The target is a MORN repeat protein. The site in question spreads across several of its strands and the loops between them, mixing exposed hydrophobic side chains with a number of acidic residues and a pair of arginines.

Here is the target sequence: MRVNRDETEMTPGLVVVHNGQPFTGELVDVAADGTVTGLTTYRDGIEDGPQWERYPDGRPQLEGQCDYGSAVGEWREWHPNGQLSEHTVFDRWGDVRRRQRWDADGTLTDDETSDGAHGGEW

And here is our starting design, a minibinder of 70 residues: SYVPPEVIHRIVKTLERLVFREKPSAREEAIKILKVVKKEYGDNKELISKIKDILYKHGASDLYIEYIEN

Structure prediction before any mutation:
Amino acid sequence: MRVNRDETEMTPGLVVVHNGQPFTGELVDVAADGTVTGLTTYRDGIEDGPQWERYPDGRPQLEGQCDYGSAVGEWREWHPNGQLSEHTVFDRWGDVRRRQRWDADGTLTDDETSDGAHGGEW
Amino acid sequence: SYVPPEVIHRIVKTLERLVFREKPSAREEAIKILKVVKKEYGDNKELISKIKDILYKHGASDLYIEYIEN
């Protein structure tokens, strides 16, 4: 089921609801011209599965995924010119283990690592 | 008030992801979450401390001051 974000509400527990029910499906962001510019996958009102955002011209802006409320694995963002701007690696608990940033010219400007809240476990 | 550990985790990780992105729409979504936290969980010291740590770590202390302290 695909629903526009502005048709949804959020509970105090951060559960997304549509027509009073916890939402399962794809929640989309839509530009004024009708173009889908973002998509977030939900299960029982919680982020679960792929999500992405696009610039107005259709180029990727953000890509990643959640495991039932936690960002996991690799997440990427891009500058409007198509250059990778950020690469983040989350562990299975949603803690950042590595984060790299580049400017629009492709120069690496940050590269940080972390053990996360659970030490060396992934 | 009591907050289930999975709700604490979800709030904390969602806020961290939103404030790190530095986009207006992500900032607006973070504000909505902070308002919910203040209203529903403002007396939960553990959650509030975790939120403060995240917001200050990512240069968003203004959000903590405006929406949690006030």

Every structure and every effect on binding described here is computed, not measured.

The binder's first helix supplies most of the starting interface. Its R10 and I11 lie near target G13 and L14, its K13 and R17 pair with target D95 and E47, and its F20 rests against target E86, R99 and R101. In the following loop, R21 reaches target E53 and E77, while the second helix covers target P12 and L14. In each round we make one mutation in the binder and compare the result with the best design so far, which we call the reference.

## Round 1: R17H

When R17H is introduced into the starting design, predicted binding declines. The arginine, on helix 1, forms a salt bridge with target E47 and lies against W75. Histidine touches target A71 and W75, but that bridge is gone, as is the one from binder R21 to target E77. A shorter, mostly neutral side chain probably cannot stand in for the charge.

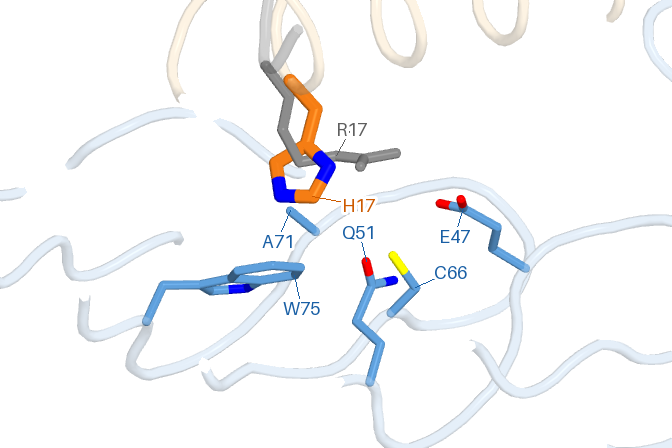
R17H, with the old side chain in gray, the new one in orange, and target E47, A71 and W75 among the residues in blue. Dashes in these pictures mark polar contacts in a single prediction; the text counts only contacts that most of the models share.

## Round 2: K23N

The K23N variant looks, in the model, like neither a better nor a worse binder than the reference. This loop lysine only grazes target Q61, and asparagine is similarly tentative around target E53, Q61 and E77. With so little contact either way, there seems little at stake, and we keep the lysine.

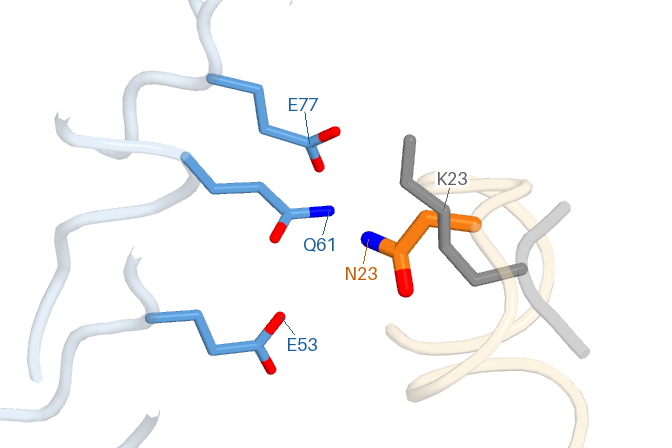
K23N beside target E53, Q61 and E77.

## Round 3: E40A

For E40A, the model reports greatly improved binding. Both side chains sit on helix 2 against target P12, and the one new contact is elsewhere, a hydrogen bond from binder K13 to the backbone of target G94. That hardly explains so large a gain, though a small nonpolar group may suit the proline ring better than a carboxylate that prefers water. E40A joins the reference.

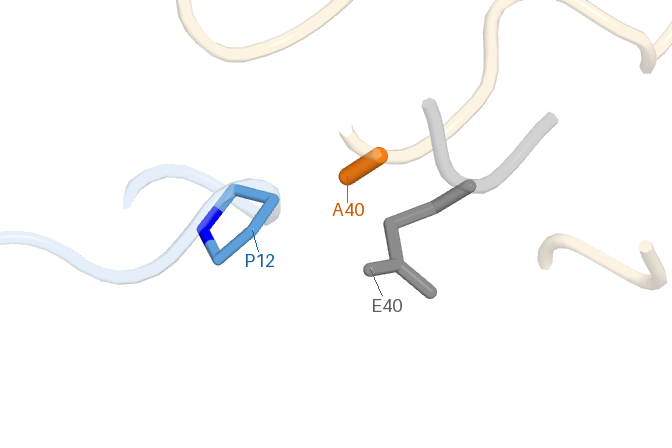
E40A next to target P12.

## Round 4: R10M

The predicted effect of R10M on affinity is strongly detrimental. From helix 1, arginine donates a hydrogen bond to the backbone of target G13 and leans on I46. Methionine contacts target L14, I46 and G69 but cannot make that bond. Binder K13 also loses its bond to target G94, and binder T14 comes off target L14. The extra hydrophobic contact is apparently a poor trade for a polar anchor.

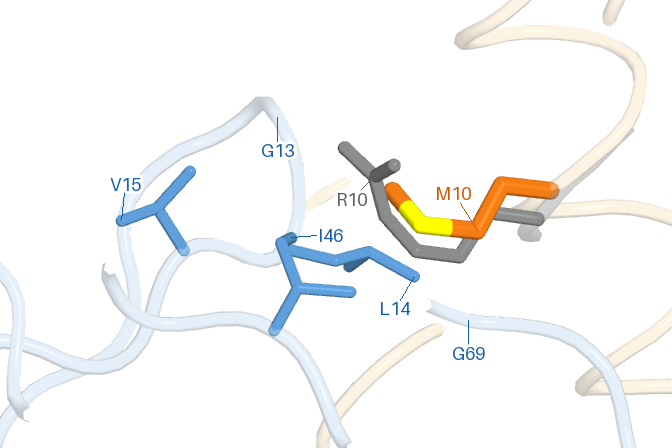
R10M among target G13, L14, I46 and G69.

## Round 5: K13Y

The K13Y form of the binder is predicted to grip the target less tightly. This helix 1 lysine has a salt bridge with target D95 and a hydrogen bond to the G94 backbone. Tyrosine lies across both residues and hydrogen-bonds to D95, but it carries no charge. The acidic loop seems to prefer a positive partner, so lysine stays.

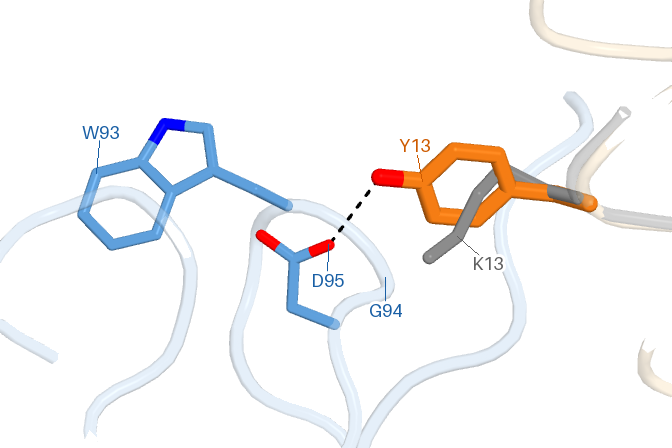
K13Y with target W93, G94 and D95.

## Round 6: H9Y

Following H9Y, we expect the target to be bound less well than by the reference. Histidine, on helix 1, just brushes target S70 and W93, whereas the longer tyrosine makes a hydrogen bond to the W93 backbone. On paper that is a gain, so the contacts leave this decline unexplained.

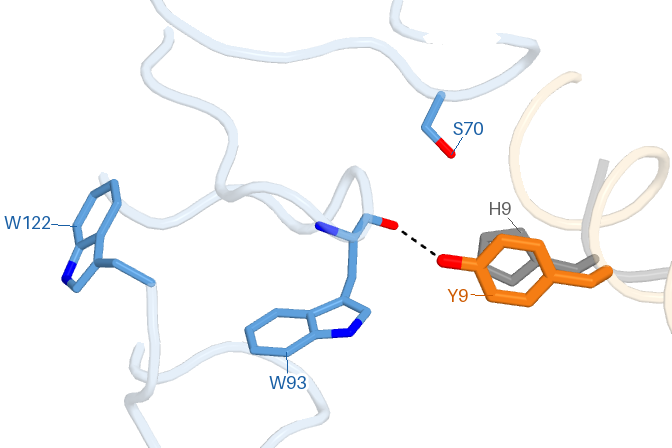
H9Y near target S70, W93 and W122.

## Round 7: E22P

When E22P goes into the reference, modelled binding weakens. The loop glutamate forms a salt bridge with target R101, while proline makes no lasting contact. Binder F20 also loses its backbone hydrogen bond to R101, and binder K13 and T14 lose contacts with target G94 and L14. Such scattered changes suggest that proline's rigid backbone disturbs the fit, which may matter more than the missing bridge.

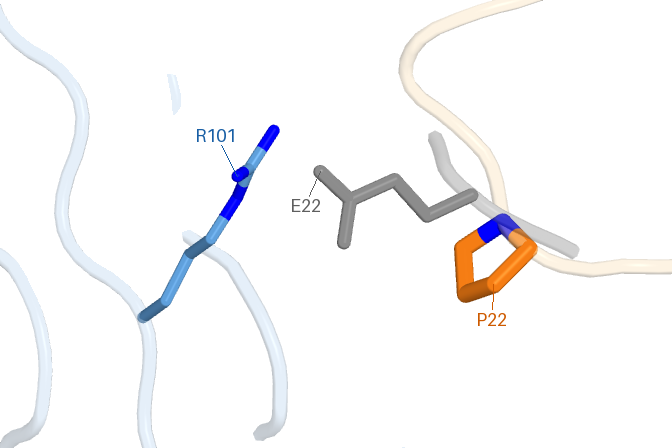
E22P opposite target R101.

## Round 8: F20M

The F20M variant looks like a better binder than the reference in the prediction. At the end of helix 1, phenylalanine rests on target E86, R99 and R101. Methionine settles against target V96 and R99 instead, and the backbone hydrogen bond moves from R101 to R99.

The neighboring loop gains too: binder R21 meets target L62, and binder K23 forms a salt bridge with target E53 and a hydrogen bond with Q61. A flexible side chain may let this whole stretch seat more closely. We carry F20M forward with E40A.

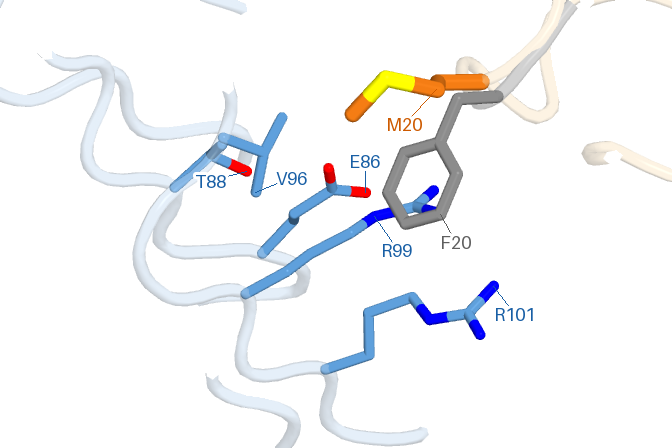
F20M among target E86, V96, R99 and R101.

## Round 9: Y41M

For Y41M, the model reports essentially unaltered binding. In the reference, this helix 2 tyrosine simply presses against target P12, and methionine does the same. Either nonpolar surface appears adequate for covering the proline, and the reference keeps its tyrosine.

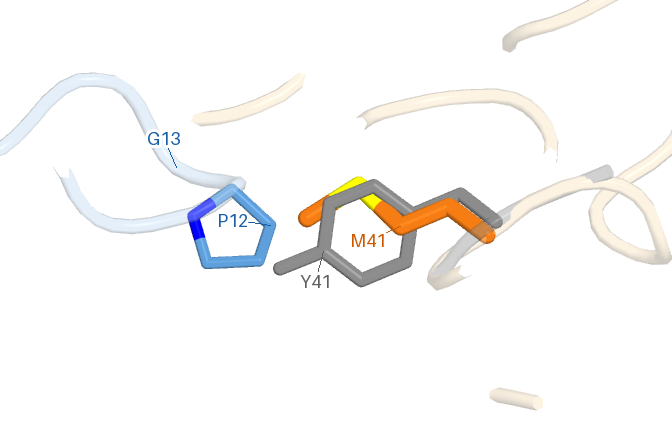
Y41M beside target P12 and G13.

## Round 10: R17Q

The computed effect of R17Q on affinity is severely detrimental. Arginine now lies along target A71, W75 and F90 while pairing with E47. Glutamine keeps the contacts with A71 and F90 and hydrogen-bonds to the backbones of target A71 and G94, but loses the salt bridge and W75. Binder H9 also gives up a bond it has by now formed to the backbone of target W93. Neutral hydrogen bonds do not seem to replace the ion pair.

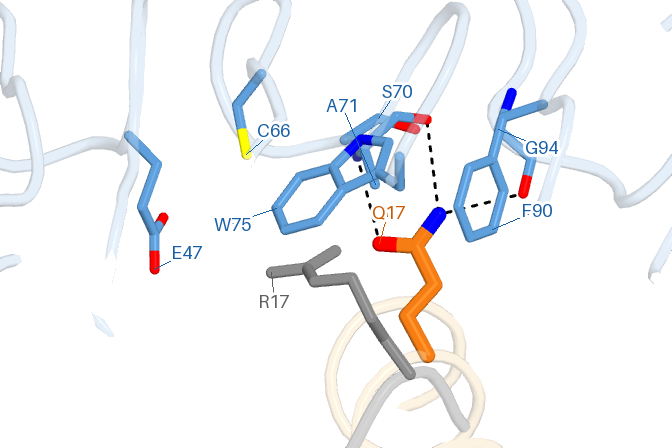
R17Q with target E47, A71, W75, F90 and G94.

## Round 11: R17E

The R17E form is predicted to hold the target far less tightly. Glutamate loses the salt bridge and the close packing of arginine, making only glancing contact with target F90 and G94. Nearby, binder M20 loses its contact with target V96 and its backbone bond to R99. We have put a negative charge where target E47 had a positive partner, so repulsion plausibly adds to the damage.

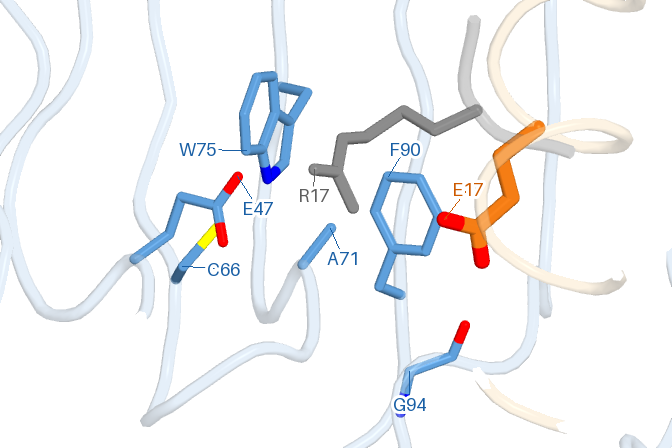
R17E near target E47, W75, F90 and G94.

## Round 12: R21F

Following R21F, the prediction is that the target will be bound more weakly. This loop arginine bridges to both E53 and E77 of the target and also touches L62. Phenylalanine keeps L62 and adds target W75, but has nothing to offer either carboxylate. Charge pairing appears to be worth more here than an aromatic contact.

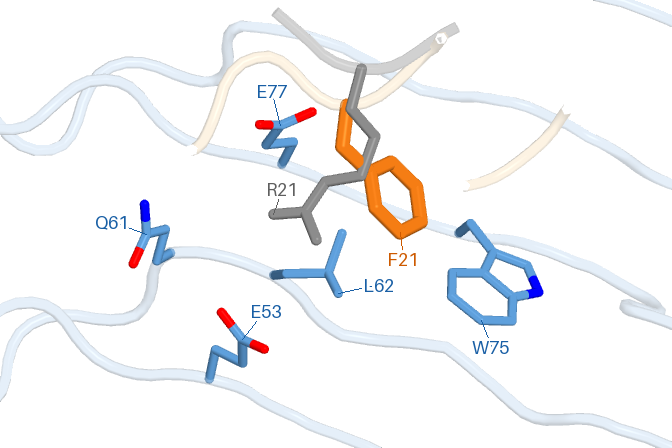
R21F among target E53, L62, W75 and E77.

## Round 13: T14S

When T14S is introduced, computed binding falls off. Threonine, on helix 1, sits against target L14, and serine, one methyl group smaller, scarcely reaches it. The binder's loop loosens as well, with R21 leaving target L62 and K23 losing its bonds to target E53 and Q61. That single methyl may help to position the helix.

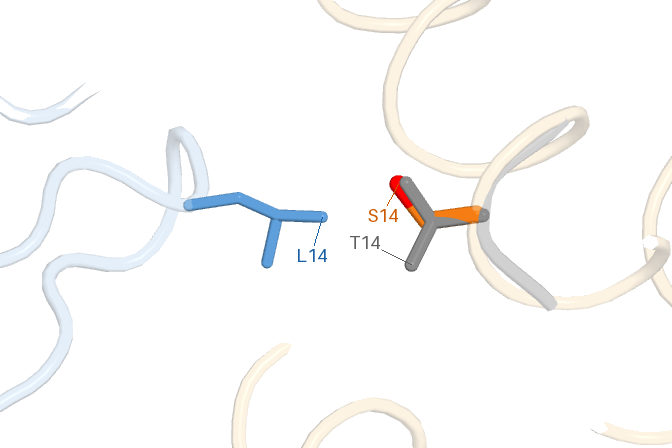
T14S next to target L14.

## Round 14: I33W

The I33W variant comes out of the model as a worse binder than the reference. Isoleucine, on helix 2, contacts target L14, while tryptophan spreads over target M10, T11, P12 and L14. Farther away, binder K23 loses its hydrogen bond to target Q61. The contacts give no clear cause, but the bulky ring may nudge the binder out of its preferred position.

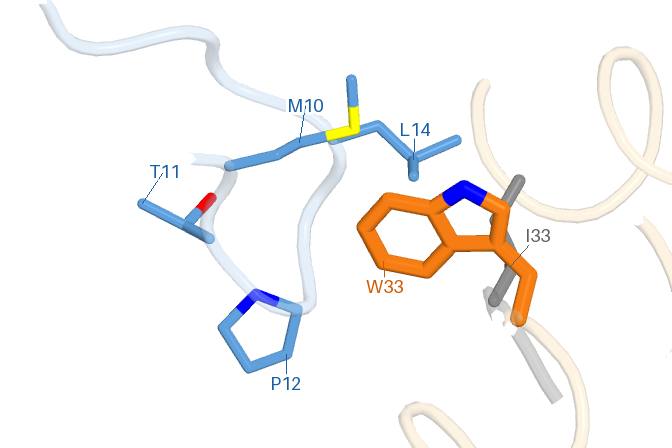
I33W against target M10, T11, P12 and L14.

## Round 15: R17M

For R17M, the model reports sharply impaired binding. Methionine preserves arginine's packing against target A71, W75 and F90, so what it lacks locally is the salt bridge to E47. Binder R10 picks up that glutamate without rescuing the design, and binder H9 and K23 lose polar contacts. Taken with histidine, glutamine and glutamate, this suggests that position 17 needs both a long side chain and a positive tip.

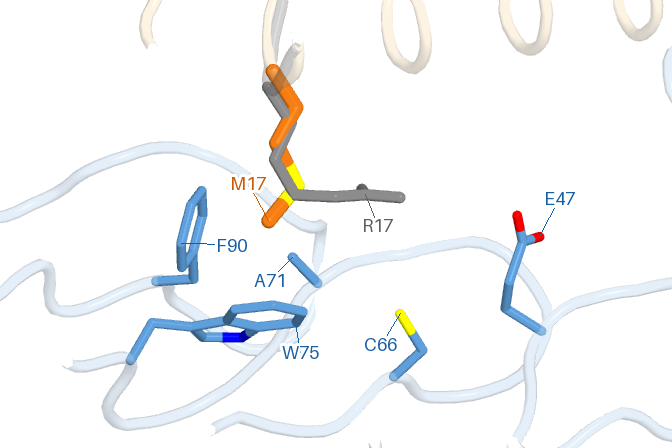
R17M with target E47, A71, W75 and F90.

## Round 16: E22D

From E22D, no real effect on affinity is expected. Aspartate keeps the charge but is one carbon shorter, and it loses the salt bridge to target R101 without finding another steady partner. That bridge therefore looks dispensable, which supports the idea that proline's trouble in this loop comes from its backbone. The reference retains glutamate.

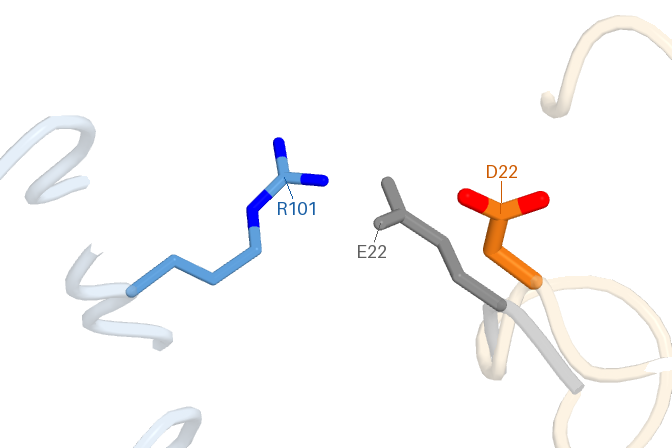
E22D opposite target R101.

## Round 17: E29M

The E29M form is modelled to grip the target about as tightly as the reference. This helix 2 glutamate only skims target M10, and methionine makes no consistent contact at all. The position seems too peripheral for a hydrophobic side chain to help, and we leave it unchanged.

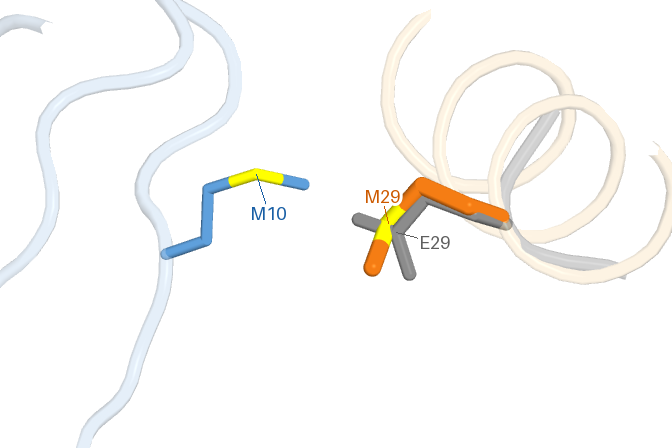
E29M near target M10.

## Round 18: V36K

Following V36K, we expect the target to be bound better than by the reference. Valine, on helix 2, rests on target P12. Lysine instead extends to target M10, lying against it and donating a hydrogen bond to its backbone. Its long hydrocarbon stem and terminal amine probably both contribute, outweighing the packing that binder K13 loses at target G94. V36K enters the reference.

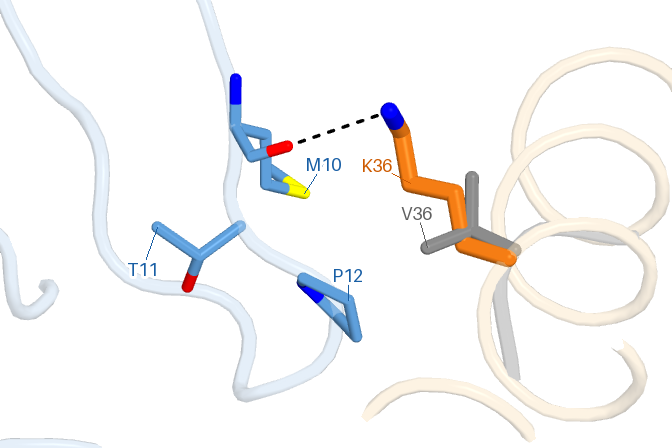
V36K beside target M10, T11 and P12.

## Round 19: E29L

When E29L is added to this reference, predicted binding holds steady. Leucine, like glutamate, is only just in reach of target M10. Binder I33 gains a contact with that methionine, to no evident benefit. Position 29 again looks indifferent to charge or hydrophobicity, and the mutation is not kept.

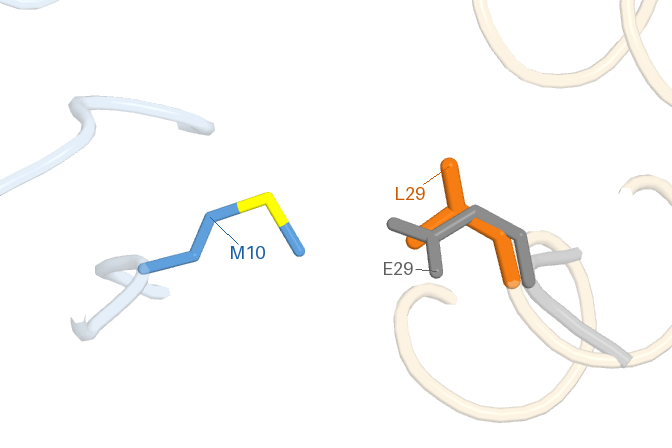
E29L near target M10.

## What the target asks of a binder

The best design overall carries E40A, F20M and V36K, and it is predicted to bind far better than the start.

Here is its sequence: SYVPPEVIHRIVKTLERLVMREKPSAREEAIKILKKVKKAYGDNKELISKIKDILYKHGASDLYIEYIEN

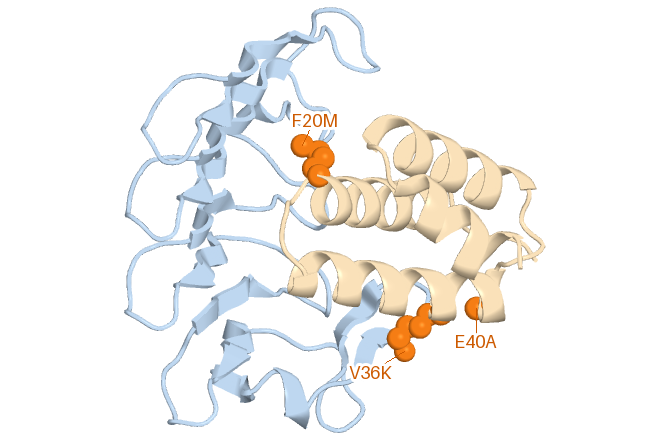
The whole final complex, with the target in pale blue, the binder in pale orange, and the side chains that differ from the start as orange spheres.

So what do the predictions favor? First, long, positively charged side chains along helix 1 and the loop after it. Binder R17 pairs with target E47 while lying on a hydrophobic patch, and every replacement tried fares worse. Binder R10 anchors to the backbone of target G13, binder K13 pairs with target D95, and binder R21 spans target E53 and E77.

Second, they favor nonpolar contacts of the right size. Binder I11, T14 and I33 surround target L14, and methionine is preferred to phenylalanine at position 20, beside target V96 and R99. On helix 2, they favor alanine over glutamate at position 40, facing target P12, and a lysine at position 36 that can reach the backbone of target M10. There is more latitude at binder positions 29 and 41, and aspartate is tolerated at 22. Asparagine is tolerated at 23, though it is tried only before that lysine engages the target.

Finally, the predictions argue against trading the positive anchors for neutral or acidic residues, putting proline at binder position 22, trimming position 14, or placing larger aromatic rings at 9 and 33. On this surface, matching charge and fit appears to count for more than touching additional residues.